Side-chain edits in a nanobody designed against liver-type fatty acid-binding protein

Target, liver-type fatty acid-binding protein: MSYTGKYEVETQENYDAFLKTIGIPDETIEKGRNFKLVTEVVQNGNDFTWNQIYPGHTVTNKFTIGQESEMETVSGKKFKTTVRLENGKLVVNFENYQHTTEIVDGKLVETSVAGGVTLKKTSKRLA

Starting nanobody: DVQLVESGGGLVQPGGSLRLSCAASESISKMNGLAWYRQGPGEQRELVAVITIFGDTYYADSVKGRFTISRDNAKNMVYLLMSNLRPEDTAVYYCNRYRYGPWGQGTQVTVSS

The predicted pose of the binder on its target:
Amino acid sequence: MSYTGKYEVETQENYDAFLKTIGIPDETIEKGRNFKLVTEVVQNGNDFTWNQIYPGHTVTNKFTIGQESEMETVSGKKFKTTVRLENGKLVVNFENYQHTTEIVDGKLVETSVAGGVTLKKTSKRLA
Amino acid sequence: DVQLVESGGGLVQPGGSLRLSCAASESISKMNGLAWYRQGPGEQRELVAVITIFGDTYYADSVKGRFTISRDNAKNMVYLLMSNLRPEDTAVYYCNRYRYGPWGQGTQVTVSS
């Protein structure tokens, strides 16, 4: 299955609770609640380029399945992790944070878990 | 039962620097958001700084550029480096998990000329 495509967020379950749990301030949560993030993915075999397009800047993460890569948060903080492919899902673990990504009915479905709170983000395919 | 104990407060002159420390009784790598708060005389407790599990930091406007929050998960420590201190920074400073949890005794910072 290829992840290559352009996606736009359409729903987010537990957005407020999840962001509060990881430490995001209320003002930042409010500003981002209705933002329709566009994600561009280019997959070539095990190599991924993952672009998250924000007003005025794009966060780009490049990684190869099974190899440790340096990831960057929206604020520019960097951490190292290894992205794994498990049962068609992309899986990231870092500290007490887990993120999985999969394609379900043509949509990009991302699940983030931290501190016992699960955020589910569903993005429709644009292209 | 996680305990967070503040230390490092004291009397300092305006323009000075001070580093506050917060020691946790358990691993802070399992504590997502960590924060420093402060409460001045007759004031409500206010958020000063937050640090996420990824190391992203957020600051109250009144301290931006002067204060730095950091965490050392290996040592179970949270820090607040305060620079260019002003009399209005005088307060009891508290460390806690962001948003909730019982409050400790705090550590007094007094900035006086």

The site combines a helix-loop-helix stretch of the target, from Lys20 to Ile29, with nearby strand and loop residues, including Ser75, Lys77, Asn96, Tyr97 and Ala114. All structures and effects on binding described here are computed, not measured. Numbering is sequential along each chain and follows no antibody scheme. Every edit is to the nanobody, and each design is made from and compared with the incumbent, the best design so far.

The first design changes Asn32 to Ser, Gly33 to Ala and Tyr58 to Asp, and is predicted to weaken binding greatly. At the start, Asn32 in CDR1 lies against target Thr21 and Ile22 and hydrogen-bonds to target Asn96, while Tyr58 in CDR2 covers target Ile24 and Pro25. Aspartate may suit that nonpolar patch poorly, but the variant cannot be placed reliably and no edit can be singled out.

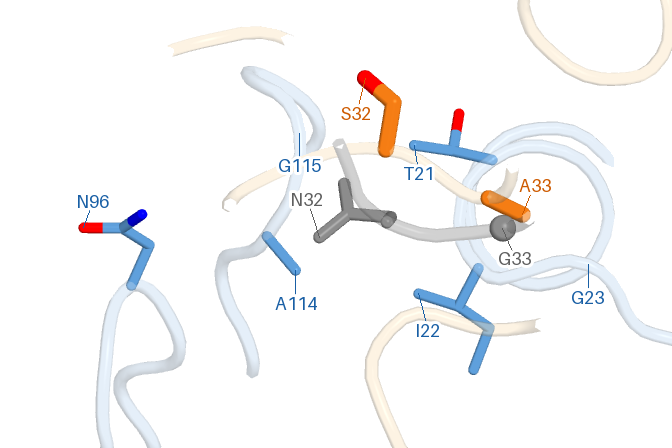
Asn32 to Ser and Gly33 to Ala near target Thr21, Ile22 and Asn96, with old side chains gray, new ones orange and target residues blue. Here and below, any dashes link polar atoms that lie close in one sampled model; the description keeps to bonds found in a majority of the models.

Changing Ile53 to Leu and Phe54 to Val is predicted to diminish binding. Both original residues touch target Tyr97, and Phe54 also reaches target Thr73, Phe79 and Phe94. Valine may be too short to replace the ring, although the new arrangement is uncertain and leucine could contribute.

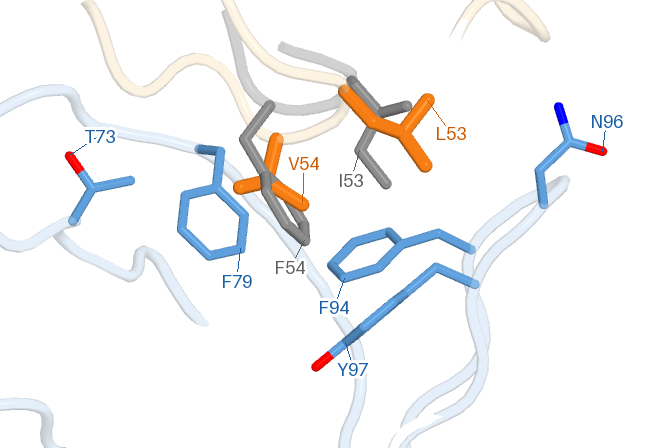
Ile53 to Leu and Phe54 to Val beside target Phe79, Phe94 and Tyr97.

Gly33 to Ser with Tyr58 to Lys is predicted to weaken binding sharply. Gly33 only grazes target Thr21, Ile22 and Gly23, and the variant has no dependable placement. A side chain there might crowd the target, or lysine might be a poor substitute for the flat ring of Tyr58.

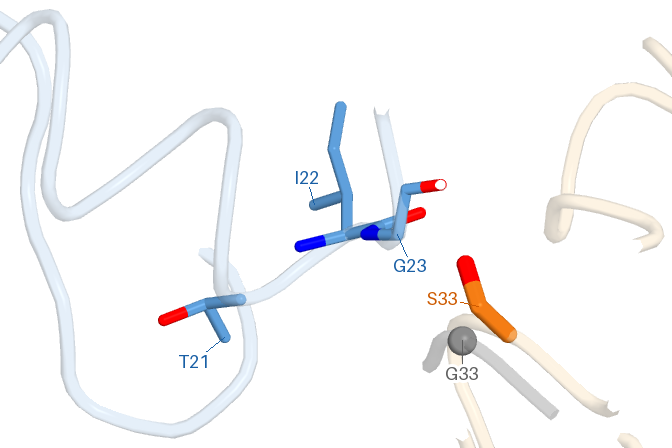
Gly33 to Ser beside target Thr21, Ile22 and Gly23.

Together, Ser29 to Tyr, Asn32 to Trp and Tyr98 to Trp are predicted to diminish binding greatly. Ser29 skims target Glu95 and Asn96, and Tyr98 in CDR3 rests on target Gly23 and Pro25. Every replacement is larger, so crowding is plausible, but no trustworthy structure locates it.

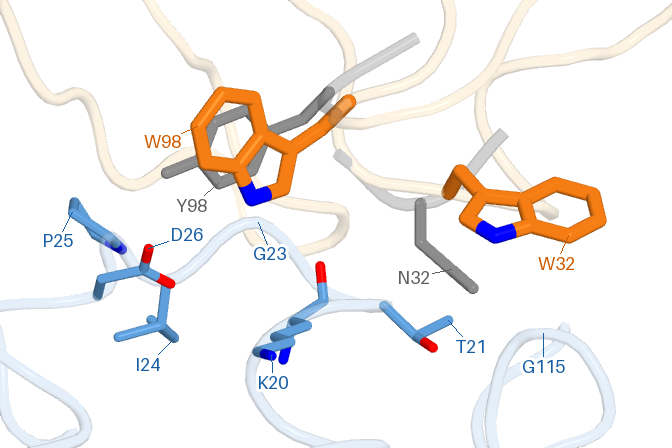
Asn32 to Trp and Tyr98 to Trp near target Thr21, Gly23 and Pro25.

Ile53 to Met alone is predicted to leave binding about the same. Methionine keeps the contact with target Tyr97, adds target Ile22, Asn96 and Ala114, and forms a backbone hydrogen bond with that Ile22. Nanobody Tyr58 gains target Thr28, while nanobody Phe54 trades target Thr73 and Phe79 for Ile22. Gains and losses may cancel, and the starting nanobody remains the incumbent.

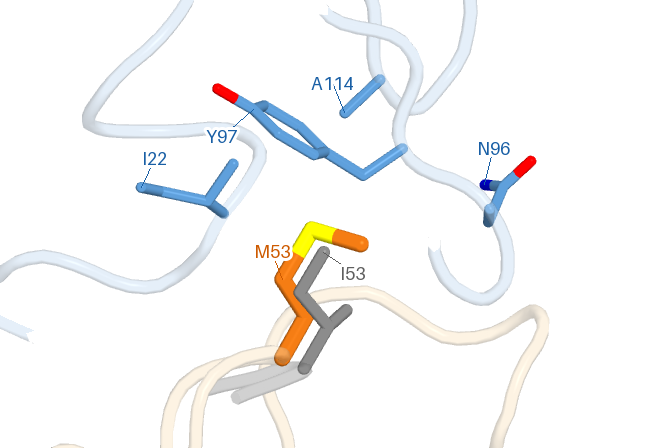
Ile53 to Met among target Ile22, Asn96, Tyr97 and Ala114.

A design combining Ser29 to Gly, Thr52 to Ser and Tyr98 to Phe is predicted to strengthen binding. The Gly29 backbone hydrogen-bonds to target Asn96, Ser52 keeps target Gly23 but releases Ile22, and Phe98 retains the tyrosine's contacts. Nanobody Ile53 leaves target Tyr97 and forms a backbone hydrogen bond with target Ile22, which nanobody Phe54 now touches too. Smaller side chains may let the loops settle better, though the credit cannot be divided. All three edits carry forward.

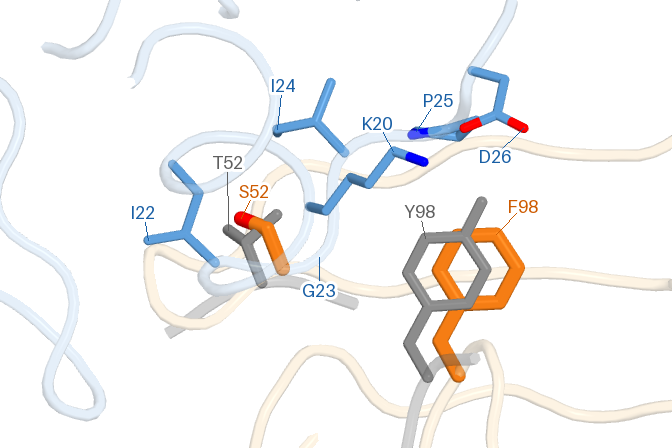
Thr52 to Ser and Tyr98 to Phe near target Ile22, Gly23 and Pro25.

On this incumbent, Ile53 to Met is predicted to boost binding. The backbone bond and packing with target Ile22 persist, and the longer, flexible side chain also reaches target Ala114, a likely source of the gain. Met53 is kept. The same edit is neutral in the starting nanobody, so its value appears to depend on the surrounding sequence.

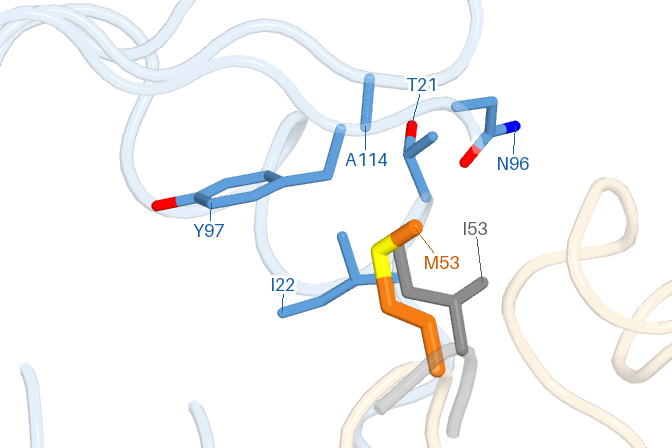
Ile53 to Met beside target Ile22, Tyr97 and Ala114.

Pairing Gly55 to Asn with Arg99 to Asp is predicted to weaken binding severely. Gly55 makes only glancing contact with target Ser75 and Lys77. Arg99, however, forms a salt bridge with target Asp26 and hydrogen-bonds to the target backbone at Lys20 and Ile24. An aspartate could repel that Asp26, though the variant's position is unresolved.

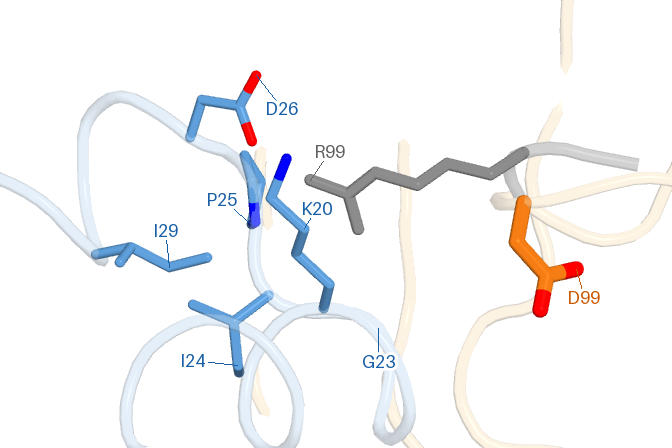
Arg99 to Asp, overlaid on the earlier design's pose, near target Lys20, Ile24 and Asp26.

By itself, Arg99 to Thr is predicted to diminish binding greatly. Threonine still touches target Lys20 but loses the salt bridge and the hydrogen bonds. New contacts from nanobody Val50 to target Gly23, and from nanobody Phe54 to target Thr73 and Phe79, do not compensate. Arginine's reach, charge and hydrogen-bond donors thus seem important in their own right.

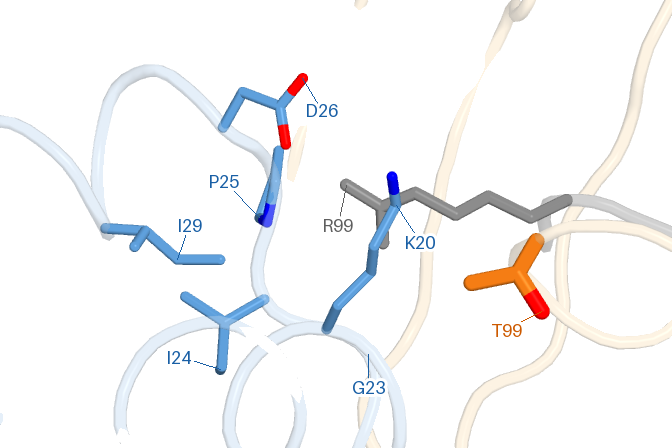
Arg99 to Thr beside target Lys20, Ile24 and Asp26.

Reverting Gly29 to Ser and Met53 to Ile is predicted to weaken binding substantially. Isoleucine still touches target Ile22 but loses the backbone bond to it and the contact with target Ala114. Position 29 brushes target Glu95 and Asn96 either way, so the contacts do not explain any part it plays.

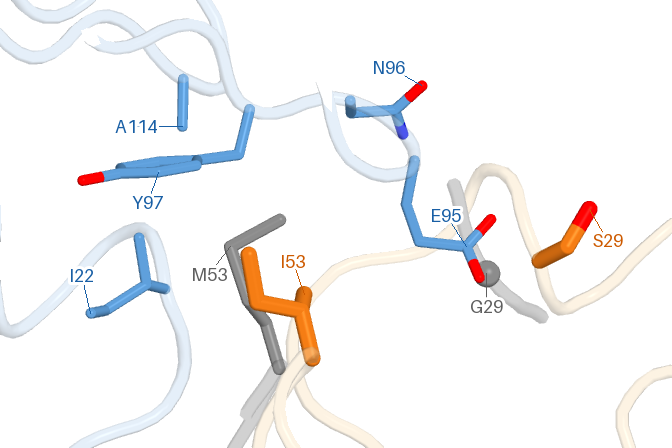
Gly29 to Ser and Met53 to Ile near target Ile22, Asn96 and Ala114.

The single edit Ser52 to His is predicted to diminish binding sharply. Serine sits against target Gly23, where the absence of a side chain allows a close approach. The variant yields no reliable complex, but a ring probably needs more room than this spot offers.

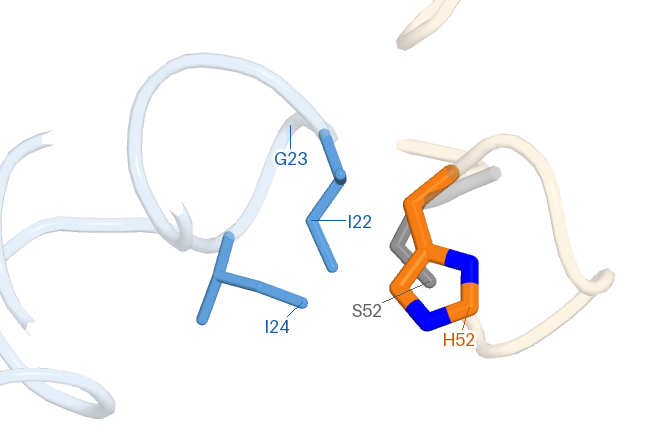
Ser52 to His beside target Ile22, Gly23 and Ile24.

Changing Met53 to Glu is predicted to weaken binding greatly. Methionine lies against target Ile22 and Ala114, both nonpolar. Glutamate's placement is uncertain, but it would probably pay a high price for shedding water from its charge there.

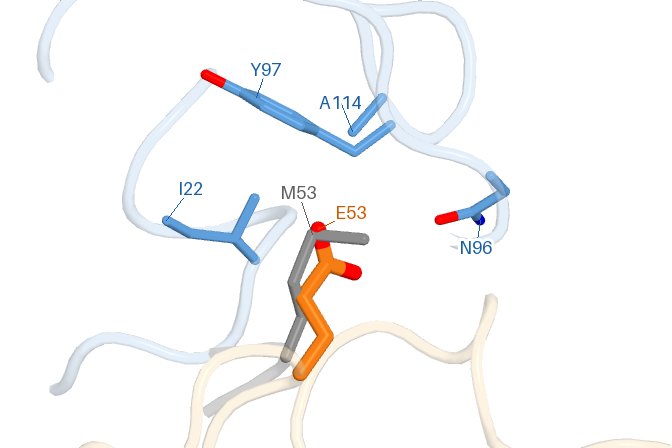
Met53 to Glu, overlaid on the earlier design's pose, near target Ile22 and Ala114.

The combination of Ser52 to Tyr, Gly55 to Leu and Phe98 to Tyr is predicted to diminish binding severely. No dependable geometry emerges. Tyr98 fits against target Gly23 and Pro25 in the starting complex, so added bulk at nanobody position 52 or 55 is the likelier cause.

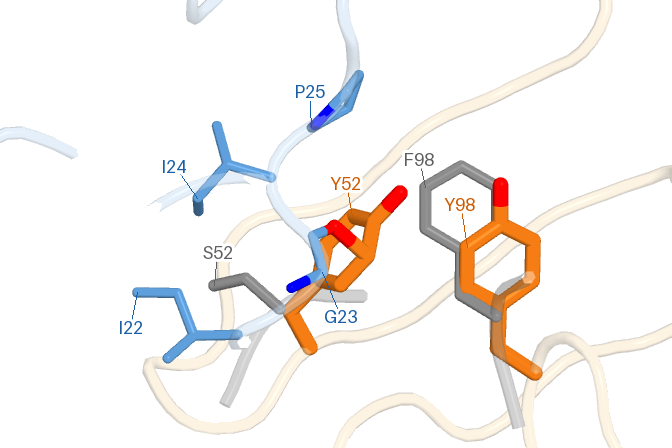
Ser52 to Tyr and Phe98 to Tyr around target Gly23, Ile24 and Pro25.

Asn32 to Gly with Gly55 to Ala is predicted to strengthen binding. Position 32 gives up a hydrogen bond to the backbone of target Thr21 and most of its contact with that residue and target Ile22, while the new methyl of Ala55 meets target Lys77. The backbone bond to target Asn96 passes from nanobody Lys30 to Gly29, and nanobody Phe54 loses target Phe94. Added packing or a more relaxed CDR1 may outweigh the losses, but the contacts do not settle it. Both edits join the incumbent.

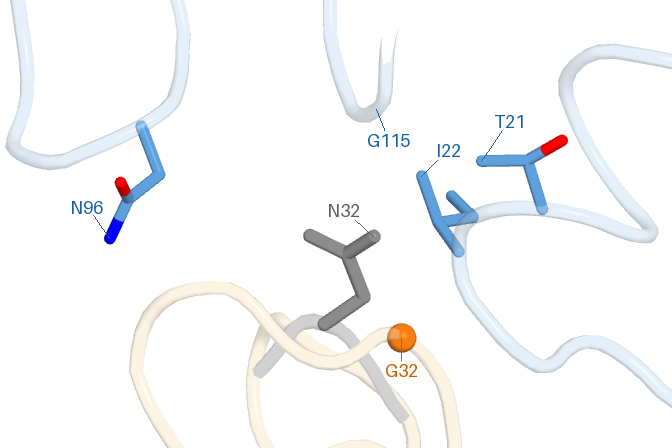
Asn32 to Gly near target Thr21, Ile22 and Asn96.

Together, Ser52 to Tyr and Arg99 to Asn are predicted to weaken binding greatly. Ser52 now only skirts target Ile22, Gly23 and Ile24, while Arg99 retains its bonds. Although the variant cannot be positioned with confidence, tyrosine may crowd that loop, and short, neutral asparagine cannot form the salt bridge to target Asp26.

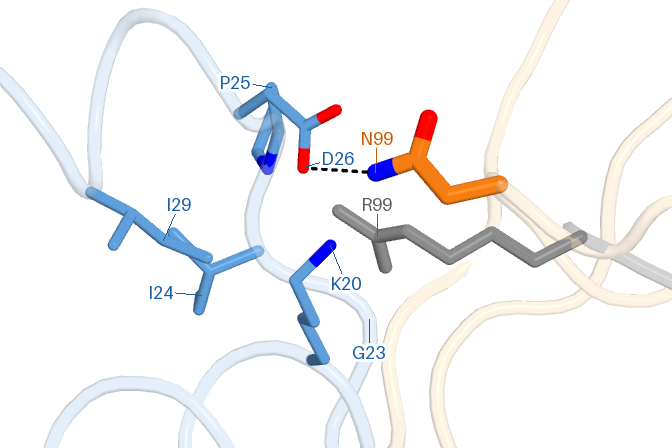
Arg99 to Asn beside target Lys20, Ile24 and Asp26.

Phe98 to Pro is predicted to diminish binding. The aromatic ring covers target Gly23 and Pro25, whereas proline touches target Lys20 instead. Nanobody Gly33 gains a backbone bond to target Thr21, and nanobody Val50 and Ser52 meet target Gly23. However, nanobody Arg99 loses its bond to target Lys20, and nanobody Phe54 and Tyr58 lose target Ile22 and Thr28, respectively. Such scattered changes suggest that the whole interface shifts.

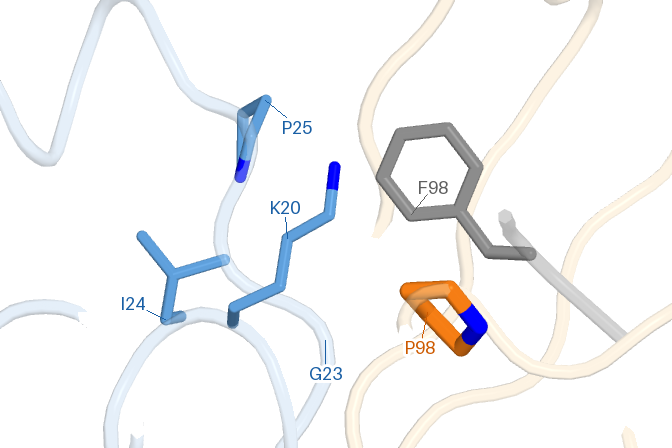
Phe98 to Pro near target Lys20, Gly23 and Pro25.

Changing Gly33 to Tyr, Phe54 to Tyr and Tyr58 to Ile is predicted to weaken binding sharply. In the incumbent, Phe54 contacts target Ile22 and Tyr97, and Tyr58 spans target Ile24, Pro25 and Thr28. With no reliable structure of the variant, bulk at position 33, a hydroxyl at 54 and the lost ring at 58 all remain possible causes.

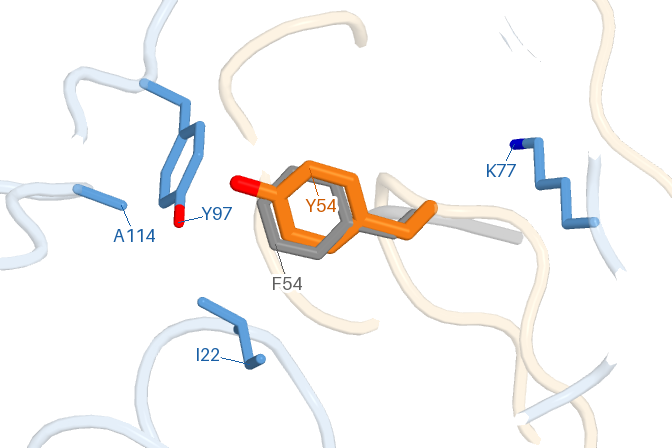
Phe54 to Tyr, overlaid on the earlier design's pose, near target Ile22, Lys77 and Tyr97.

The best design overall carries Ser29 to Gly, Asn32 to Gly, Thr52 to Ser, Ile53 to Met, Gly55 to Ala and Tyr98 to Phe. These edits are predicted to boost binding greatly over the start, and the interface is modelled with confidence.

Final nanobody: DVQLVESGGGLVQPGGSLRLSCAASESIGKMGGLAWYRQGPGEQRELVAVISMFADTYYADSVKGRFTISRDNAKNMVYLLMSNLRPEDTAVYYCNRFRYGPWGQGTQVTVSS

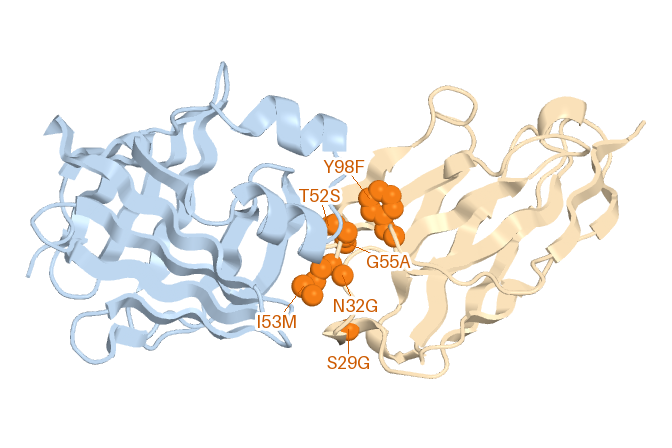
The whole final complex, with the target pale blue, the nanobody pale orange and side chains that differ from the start as orange spheres.

Against this target, the predictions favor a nanobody that surrounds the stretch from target Lys20 to Thr28 with a charged anchor and nonpolar side chains. Single edits give the clearest support to arginine at 99, for target Asp26 and the nearby backbone; methionine at 53, for target Ile22 and Ala114; and phenylalanine over proline at 98, for target Gly23 and Pro25. Aromatic rings at nanobody positions 54 and 58 also carry the modelled interface, though they are only ever changed alongside other residues. Nanobody Asp56, never edited, hydrogen-bonds to target Ser75.

Around these anchors the predictions favor small nanobody residues, mostly on the evidence of combined edits: glycine at 29, 32 and 33, serine at 52 and alanine at 55. They disfavor a ring at 52, a negative charge at 53, proline at 98, and a short neutral or acidic side chain at 99.